# Fitting a minibinder to a bacterial MSMEG_0570 family protein

This site on a bacterial MSMEG_0570 family protein poses a mixed chemical problem. Aromatic rings lie beside charged side chains, small hydroxyl groups and exposed backbone, so a binder has to cover greasy surface while replacing the hydrogen bonds that polar groups otherwise make with water.

Target sequence: MPEMTFTVRWPDGDVEHCYSPSLVVHDHLQVGHRYTVQDFVDRSTAALTIASERVRVRYGFACTSSAATQEQIRRSAAAHAPTDVVEVLRMHPPLPVEVTR

Starting binder, 90 residues: SREREERRQIALEAIEYMQQEIRFHRRRLRRPVPLAGLLRIKRHMADMFQTIRRASADGDAEVLRKFRVLRRQYRSFERLINRAIRRAAQ

Structure prediction before any mutation:
């Protein structure tokens, strides 16, 4: 099961590492993009909910790491205004990109 | 059969998935976690282990071998989280 991490910078400059049990976060966030705190919470919640559902359907049990990441993000977000800005610094592993250089 | 092979593949994937979850929680538990969160992790990981145990019970030699590795890892994790719970409850 391909897992990933995504790293963000909160409005106060704090850098936080987040875990996902699925690469589905790449469908919702992009490296180098800036989001409002509210939009980031909405996007990460949507992605992690999809990840959790895939685990439940395939294996028949709850996804504990996805729930933990959602709580981590909610706790960090509570310290900032919903219109403040969060930047996505890194997502690992990256998606494959066909680049001719 | 196709059905038997599919159940085998799901069991192998679930074992690997739980190994990932154990690694995640071991890293997270290096820092304090509230008691309610610890109890939730313990409950969910125990349920996950039991589901995988049942799914692995009729597995072939490879499934059973990988399950035994997971069981050892789970027992170690169980000791870790029980210690964390005791500290948080004081």
């Amino acid at each position: 099961m391909p897992e990933m991490t995504f790293t963000v910078r909160w409005p106060d400059g704090d850098v936080e590492h987040c875990y996902s049990p699925s690469l589905v976060v790449h469908d919702h966030l992009q490296v180098g993009h800036r989001y409002t705190v509210q939009d980031f919470v909405d996007r990460s919640t949507a992605a992690l909910t999809i990840a959790s559902e895939r685990v439940r359907v395939r294996y028949g049990f709850a996804c504990t790491s996805s729930a933990a990441t959602q709580e981590q993000i909610r706790r960090s977000a509570a310290a900032h205004a919903p219109t403040d800005v969060v930047e996505v610094l890194r997502m690992h592993p990256p998606l494959p990109v066909e680049v001719t250089r | 059969s196709r059905e038997r092979e599919e159940r085998r593949q799901i069991a192998l994937e679930a074992i690997e998935y739980m190994q990932q979850e154990i690694r995640f929680h071991r890293r997270r538990l290096r820092r304090p976690v509230p008691l309610a969160g610890l109890l939730r992790i313990k409950r969910h990981m125990a349920d996950m282990f039991q589901t995988i145990r049942r799914a692995s019970a009729d597995g072939d030699a490879e499934v059973l071998r990988k399950f035994r590795v997971l069981r050892r890892q789970y027992r170690s994790f169980e000791r870790l989280i029980n210690r964390a719970i005791r500290r948080a409850a004081q």

The binder meets the target with the first two of its three helices. Each round mutates the current lead, meaning the best design so far, and is judged against it. All structures and outcomes here are computed, not measured. Target residues are always identified as such, and all others belong to the binder.

## Round 1: E13Y/P34F

Problem: Can I order E13Y/P34F without worrying about losing binding?

Solution: No, predicted binding drops sharply. Glu13 in helix 1 forms a salt bridge with target Arg58 and a hydrogen bond with target Tyr59. Tyrosine rests against both but makes neither bond. Ile10 also loses its packing against target Arg58, as does Glu21 against target Ser65. In the binder's loop, Phe34 only grazes target Arg75. The missing charge pair is a plausible cause, although the two mutations are not separated. The starting design remains the lead.

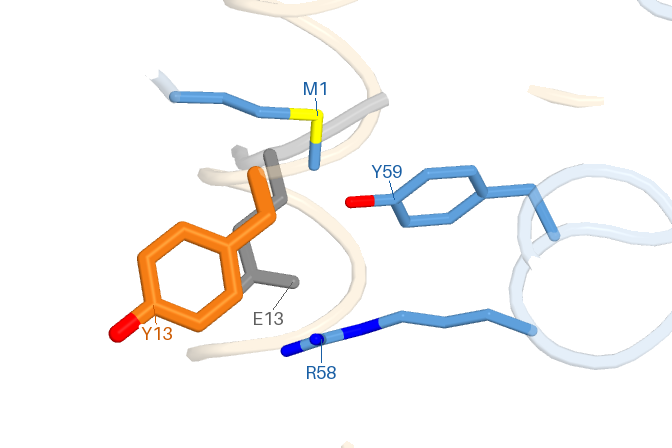
E13Y beside target Met1, Arg58 and Tyr59, with the old side chain gray, the new one orange and target residues blue. Here and below, any dashes link polar atoms that lie close in one sampled model; the text counts only contacts that most of the models share.

## Round 2: M45N/T51S

Problem: How does M45N/T51S rate as a modification to the binder?

Solution: Harmful, the prediction says, so it is set aside. In helix 2, Met45 brushes target Thr64, whereas asparagine finds no lasting contact. Thr51 leans on target Phe61, but serine, a methyl group smaller, only skims that ring and target Tyr59. Both mutations remove nonpolar surface, and either could account for the loss.

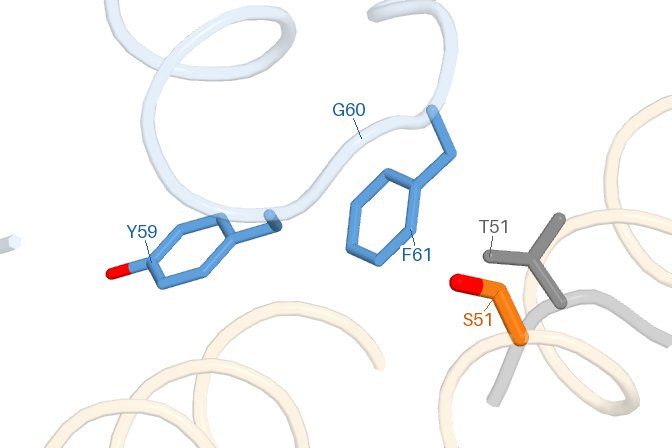
T51S beside target Tyr59, Gly60 and Phe61.

## Round 3: G37S/I81L

Problem: Is G37S/I81L a stronger binder than the current lead?

Solution: Yes, it is predicted to be stronger, and it becomes the lead. Neither position 37 in helix 2 nor position 81 in helix 3 touches the target consistently before or after, though His44 gains contact with target Ala62. Direct contacts therefore explain little. Serine and leucine generally suit helices better than glycine and isoleucine, respectively, so a steadier fold is one possibility.

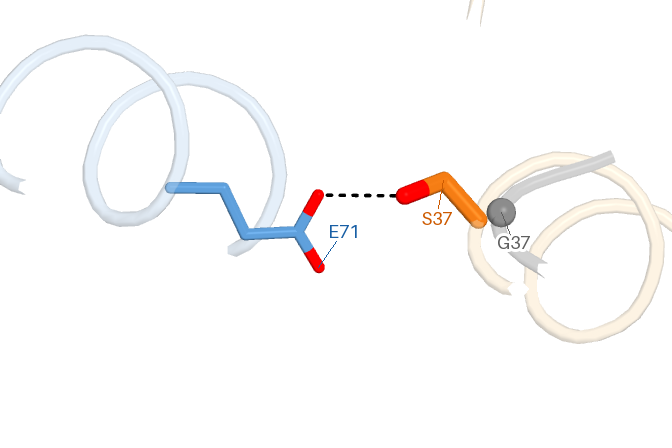
G37S with target Glu71.

## Round 4: M48R

Problem: Can I order M48R and expect to keep binding?

Solution: No, modelled binding falls steeply, and Met48 stays. This helix 2 methionine lies against target Phe61. Arginine keeps that contact and even adds a hydrogen bond to the backbone of target Ala62, so contacts alone do not explain the fall. Stripping water from a charged group in a greasy setting may cost more than the new bond repays.

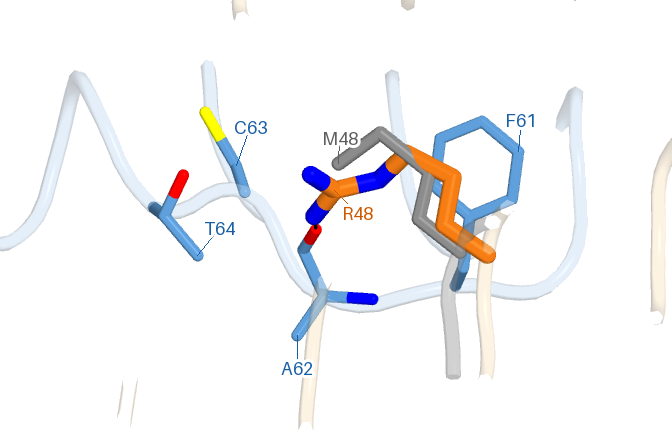
M48R beside target Phe61, Ala62, Cys63 and Thr64.

## Round 5: E13Y/Y17H

Problem: How should I rate the effect of E13Y/Y17H on binding?

Solution: Very harmful, by prediction, and the lead is unchanged. Tyr13 again forfeits the bonds to target Arg58 and Tyr59, and Ile10 parts from that arginine. One turn along helix 1, Tyr17 covers target Pro21, Val55, Tyr59 and Phe61. The smaller, more polar histidine no longer reaches the proline. Two large losses now share E13Y, which casts suspicion on it without isolating it.

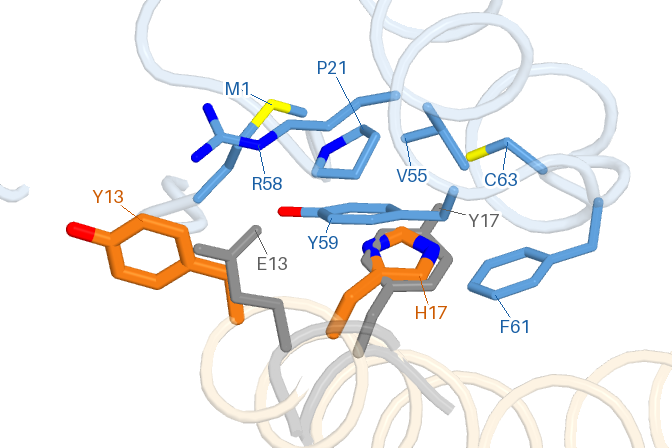
E13Y/Y17H among target Pro21, Val55, Arg58, Tyr59 and Phe61.

## Round 6: I52R

Problem: Does the I52R variant bind more strongly than the current lead?

Solution: No, it is computed to be far weaker and is dropped. Arginine still touches target Phe61 from helix 2, as isoleucine does, but Ala14 loses that ring and His44 loses target Ala62. A long, charged side chain seems to disturb the close nonpolar fit of both helices around the ring.

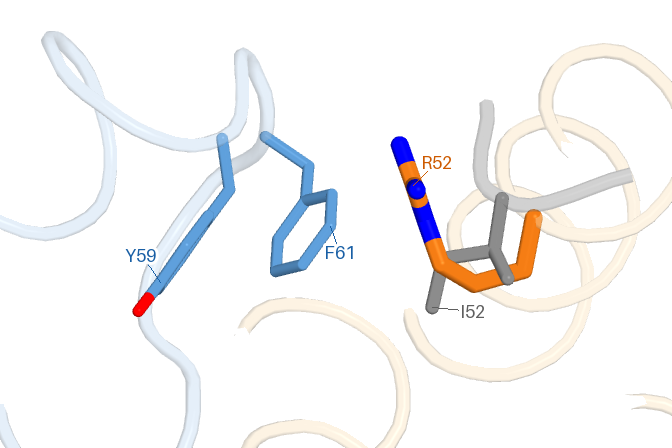
I52R beside target Tyr59 and Phe61.

## Round 7: E21P/F24I

Problem: Can I order E21P/F24I without putting binding at risk?

Solution: No, a large drop is expected, so the lead stands. Glu21 in helix 1 hydrogen-bonds to both the backbone and the side chains of target Thr64 and Ser65. Proline makes none of these bonds and may also distort the helix. Phe24 spans target Tyr19, Ser65 and Ala68, while isoleucine reaches only the tyrosine. Gln20 gains packing against that tyrosine, but His44 leaves target Ala62. Either mutation could be costly.

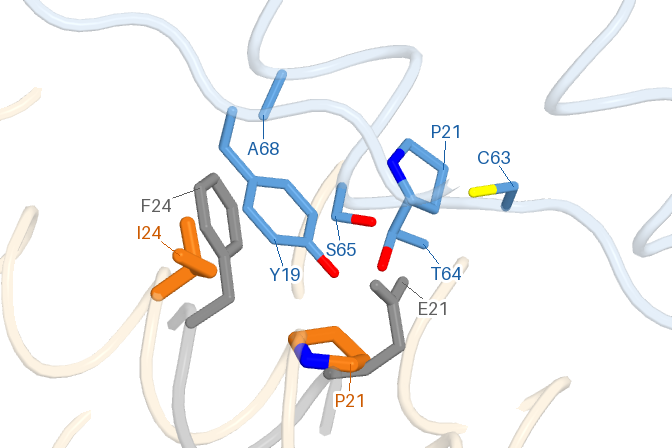
E21P/F24I among target Tyr19, Thr64, Ser65 and Ala68.

## Round 8: E21K/S37N

Problem: How does E21K/S37N rate for binding?

Solution: Severely harmful in the model, and neither mutation is kept. Lys21 abandons target Thr64 and Ser65 and bonds to target Tyr19 instead, while Phe24 loses its packing there and on target Ser65 and Ala68. Asn37, like serine, has no stable contact. Charge reversal is the likelier culprit, since lysine cannot accept hydrogen bonds as a carboxylate does.

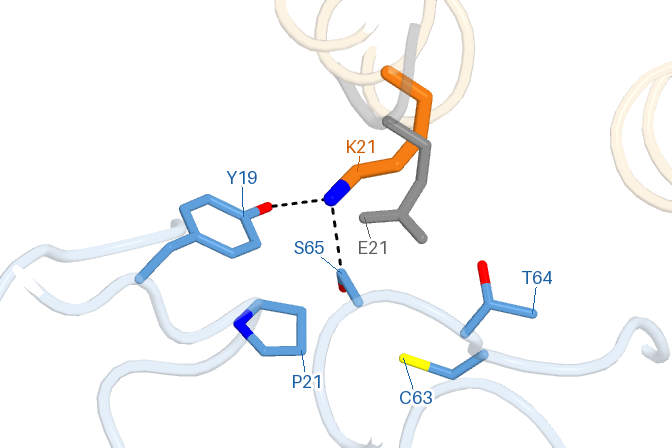
E21K beside target Tyr19, Thr64 and Ser65.

## Round 9: E21Q

Problem: Is E21Q a stronger binder than the current lead?

Solution: No, it is predicted to be weaker, so Glu21 stays. Glutamine hydrogen-bonds to target Tyr19 and Ser65 but lets go of target Thr64 and the backbone. Because the amide is nearly the same size as the acid, this single mutation suggests that the site favors a charged group with two accepting oxygens.

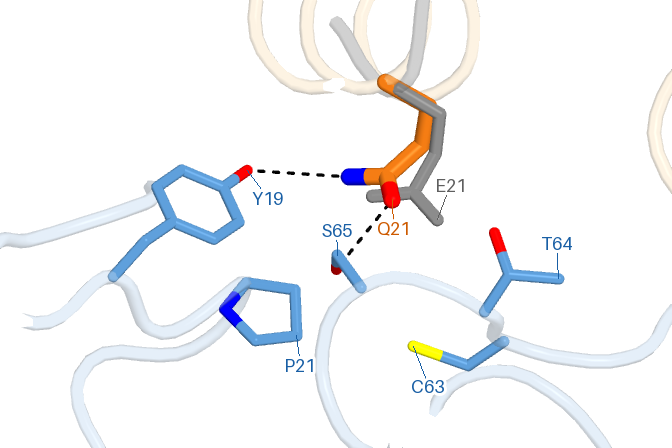
E21Q beside target Tyr19, Thr64 and Ser65.

## Round 10: Q20S

Problem: Can I order Q20S without worrying about weaker binding?

Solution: No, binding is expected to drop, and Gln20 stays. From helix 1, glutamine lies along target Glu3 and hydrogen-bonds to target Tyr19. Serine trades both interactions for a hydrogen bond to target Glu3. It is probably too short to bridge the two partners.

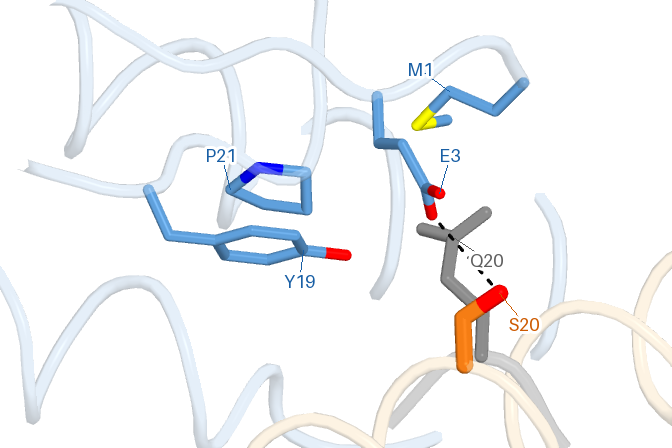
Q20S among target Met1, Glu3, Tyr19 and Pro21.

## Round 11: I41L/T51A

Problem: How does I41L/T51A rate as a modification to the binder?

Solution: Beneficial, the prediction says, and both mutations join the lead. In helix 2, Leu41 settles against target Thr64, which Ile41 does not reliably reach. Ala51 retains only a trace of threonine's contact with target Phe61. Leucine's different branching may improve the fit, and alanine may stabilize the helix, but the credit cannot be divided.

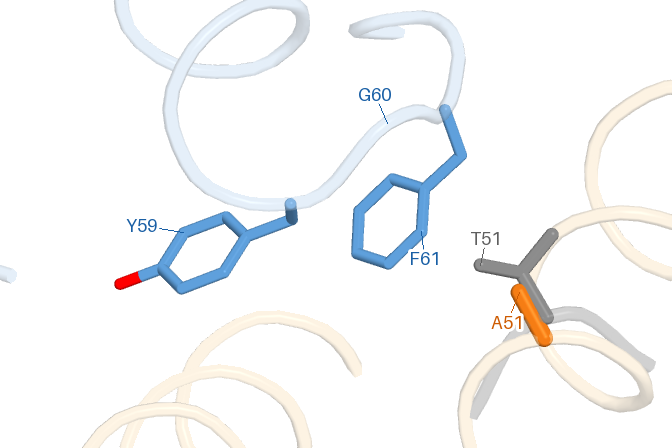
T51A beside target Tyr59, Gly60 and Phe61.

## Round 12: Y17F

Problem: Does the Y17F variant bind more strongly than the current lead?

Solution: Yes, computed binding is stronger, and Phe17 is carried forward. The ring gives up target Met1 but stays against target Val55, Tyr59 and Phe61, and Met45 now rests on target Thr64. Removing the hydroxyl probably spares a polar group from a largely nonpolar patch while preserving the aromatic packing.

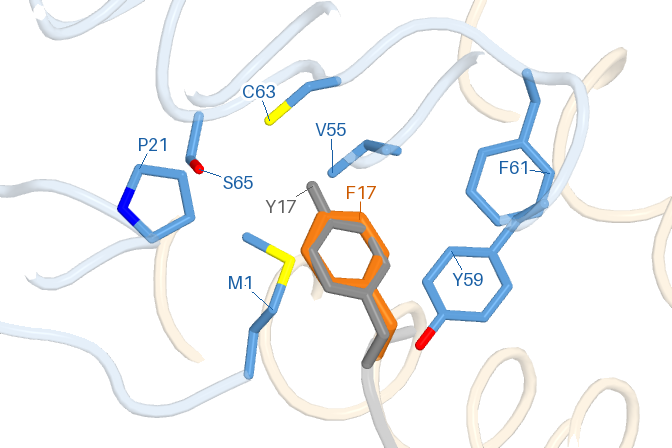
Y17F among target Met1, Val55, Tyr59 and Phe61.

## Round 13: H44D

Problem: Can I order H44D and expect to keep binding?

Solution: Yes, predicted binding holds steady, though without a gain the lead keeps His44. Histidine sits against target Ala62 from helix 2, whereas aspartate only brushes target Ala62 and Thr64. That packing appears to contribute little.

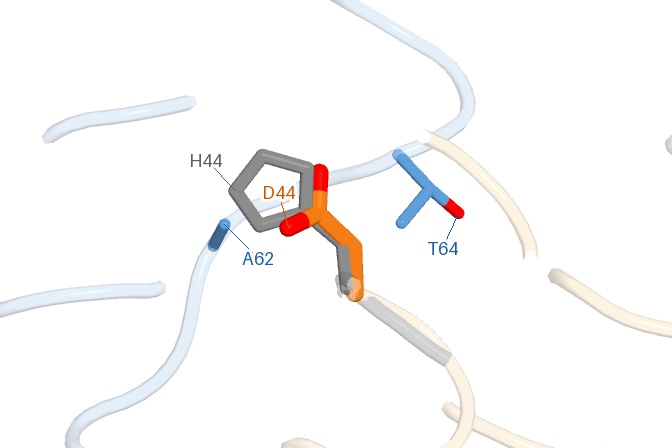
H44D beside target Ala62 and Thr64.

## Round 14: A11L/H44A

Problem: How should I rate the effect of A11L/H44A on binding?

Solution: Neutral, by prediction, and the lead is unchanged. Position 11 in helix 1 has no lasting target contact with either side chain. Ala44 gives up target Ala62 and just grazes target Thr64, while Phe17 picks up target Pro21. Again, the histidine looks dispensable.

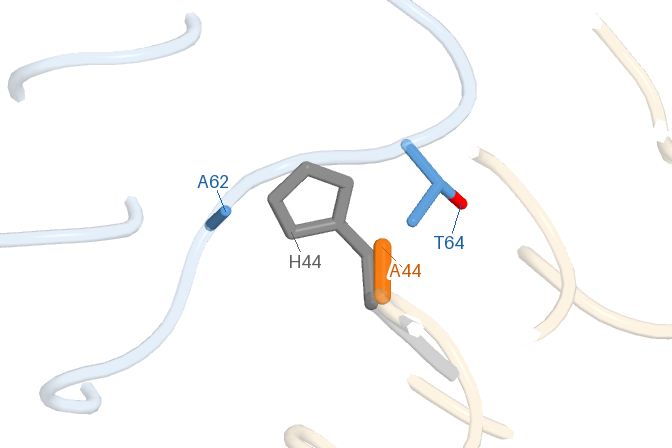
H44A beside target Ala62 and Thr64.

## Round 15: E13S/F17V

Problem: Is E13S/F17V a stronger binder than the current lead?

Solution: No, it is modelled as weaker and is set aside. Ser13 keeps a hydrogen bond to target Tyr59 but cannot form the salt bridge with target Arg58. Val17 touches target Tyr59 and Phe61 but falls short of target Val55. Ile10 and Met45 also lose target Arg58 and Thr64, respectively. Lost charge and lost bulk may both matter.

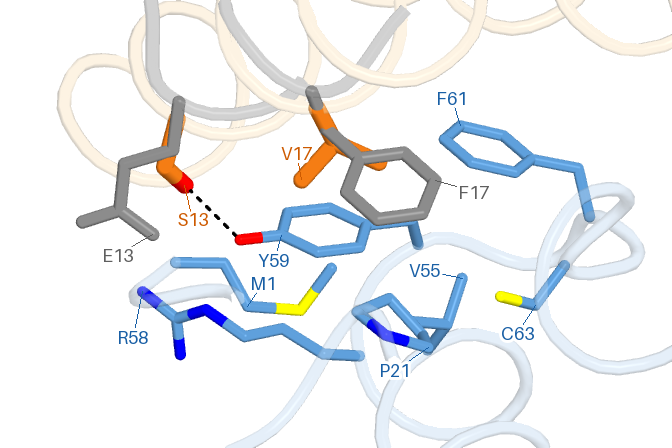
E13S/F17V among target Val55, Arg58, Tyr59 and Phe61.

## Round 16: F24I/M48V

Problem: Can I order F24I/M48V without putting binding at risk?

Solution: No, predicted binding drops, so the lead stands. Ile24 keeps target Tyr19 but loses target Ser65 and Ala68, while Val48 still meets target Phe61. Nearby, Arg28 exchanges its salt bridge with target Glu71 for hydrogen bonds to target Thr69 and the backbone of target Ser65, a residue that His25 now touches too. Gln20 loses its bond to target Tyr19, and Leu41 leaves target Thor64. The smaller side chains seem to let the interface slip into a poorer fit.

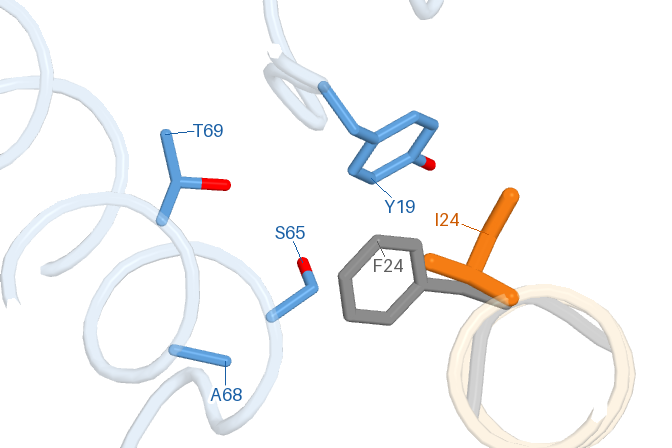
F24I among target Tyr19, Ser65, Ala68 and Thr69.

## Round 17: M48R

Problem: How does M48R rate now that the lead also carries Y17F/I41L/T51A?

Solution: Harmful in the model, though less severely than in round 4, and Met48 stays. Arginine again touches target Phe61 and bonds to the backbone of target Ala62. Glu6 gains a salt bridge with target Arg58, and Phe17 reaches target Pro21 and Cys63, while Met45 loses target Thor64. The added contacts presumably still fail to offset a partly buried charge.

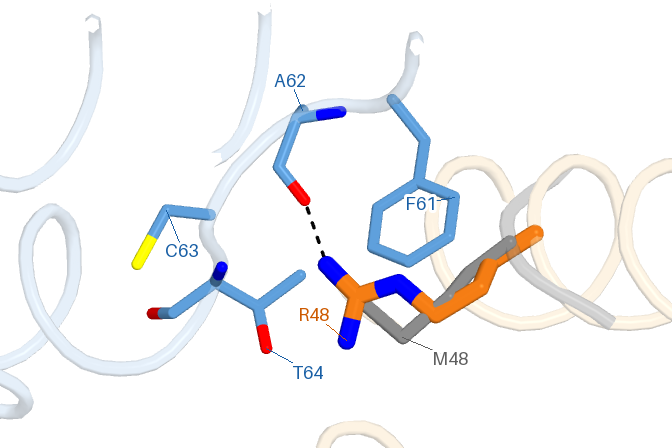
M48R beside target Phe61, Ala62, Cys63 and Thor64.

## The resulting design

The best design is the round 12 variant, which carries Y17F/G37S/I41L/T51A/I81L. It is predicted to bind far better than the start, and its interface is modelled with confidence.

Final sequence: SREREERRQIALEAIEFMQQEIRFHRRRLRRPVPLASLLRLKRHMADMFQAIRRASADGDAEVLRKFRVLRRQYRSFERLLNRAIRRAAQ

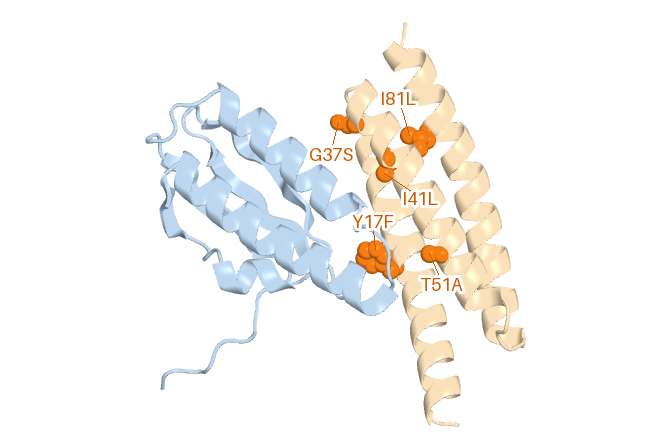
The whole final complex, with the target pale blue, the binder pale orange and side chains that differ from the start as orange spheres.

## What this target wants from a binder

The predictions favor a nonpolar collar around target Phe61, built from Ala14, Phe17, Met48 and Ile52. Phenylalanine suits position 17 better than tyrosine, and arginine is best avoided at 48 and 52, even where it adds a hydrogen bond.

They also favor two glutamates on helix 1. Glu21 grips target Thr64 and Ser65, and even glutamine falls short there. Glu13 pairs with target Arg58 and Tyr59. A long polar side chain suits position 20, and an aromatic ring at 24 spans target Tyr19, Ser65 and Ala68. The evidence for Glu13 and Phe24 comes only from paired mutations.

Around this core, Leu41 and Met45 cover target Thr64, and Arg28, Ser37 and Arg40 bond to target Glu71 in the final model, though their separate contributions are untested. Position 44 tolerates both aspartate and alanine. Overall, the predictions favor keeping both acids, keeping the rings at 17 and 24, and keeping positive charge out of the collar around target Phe61.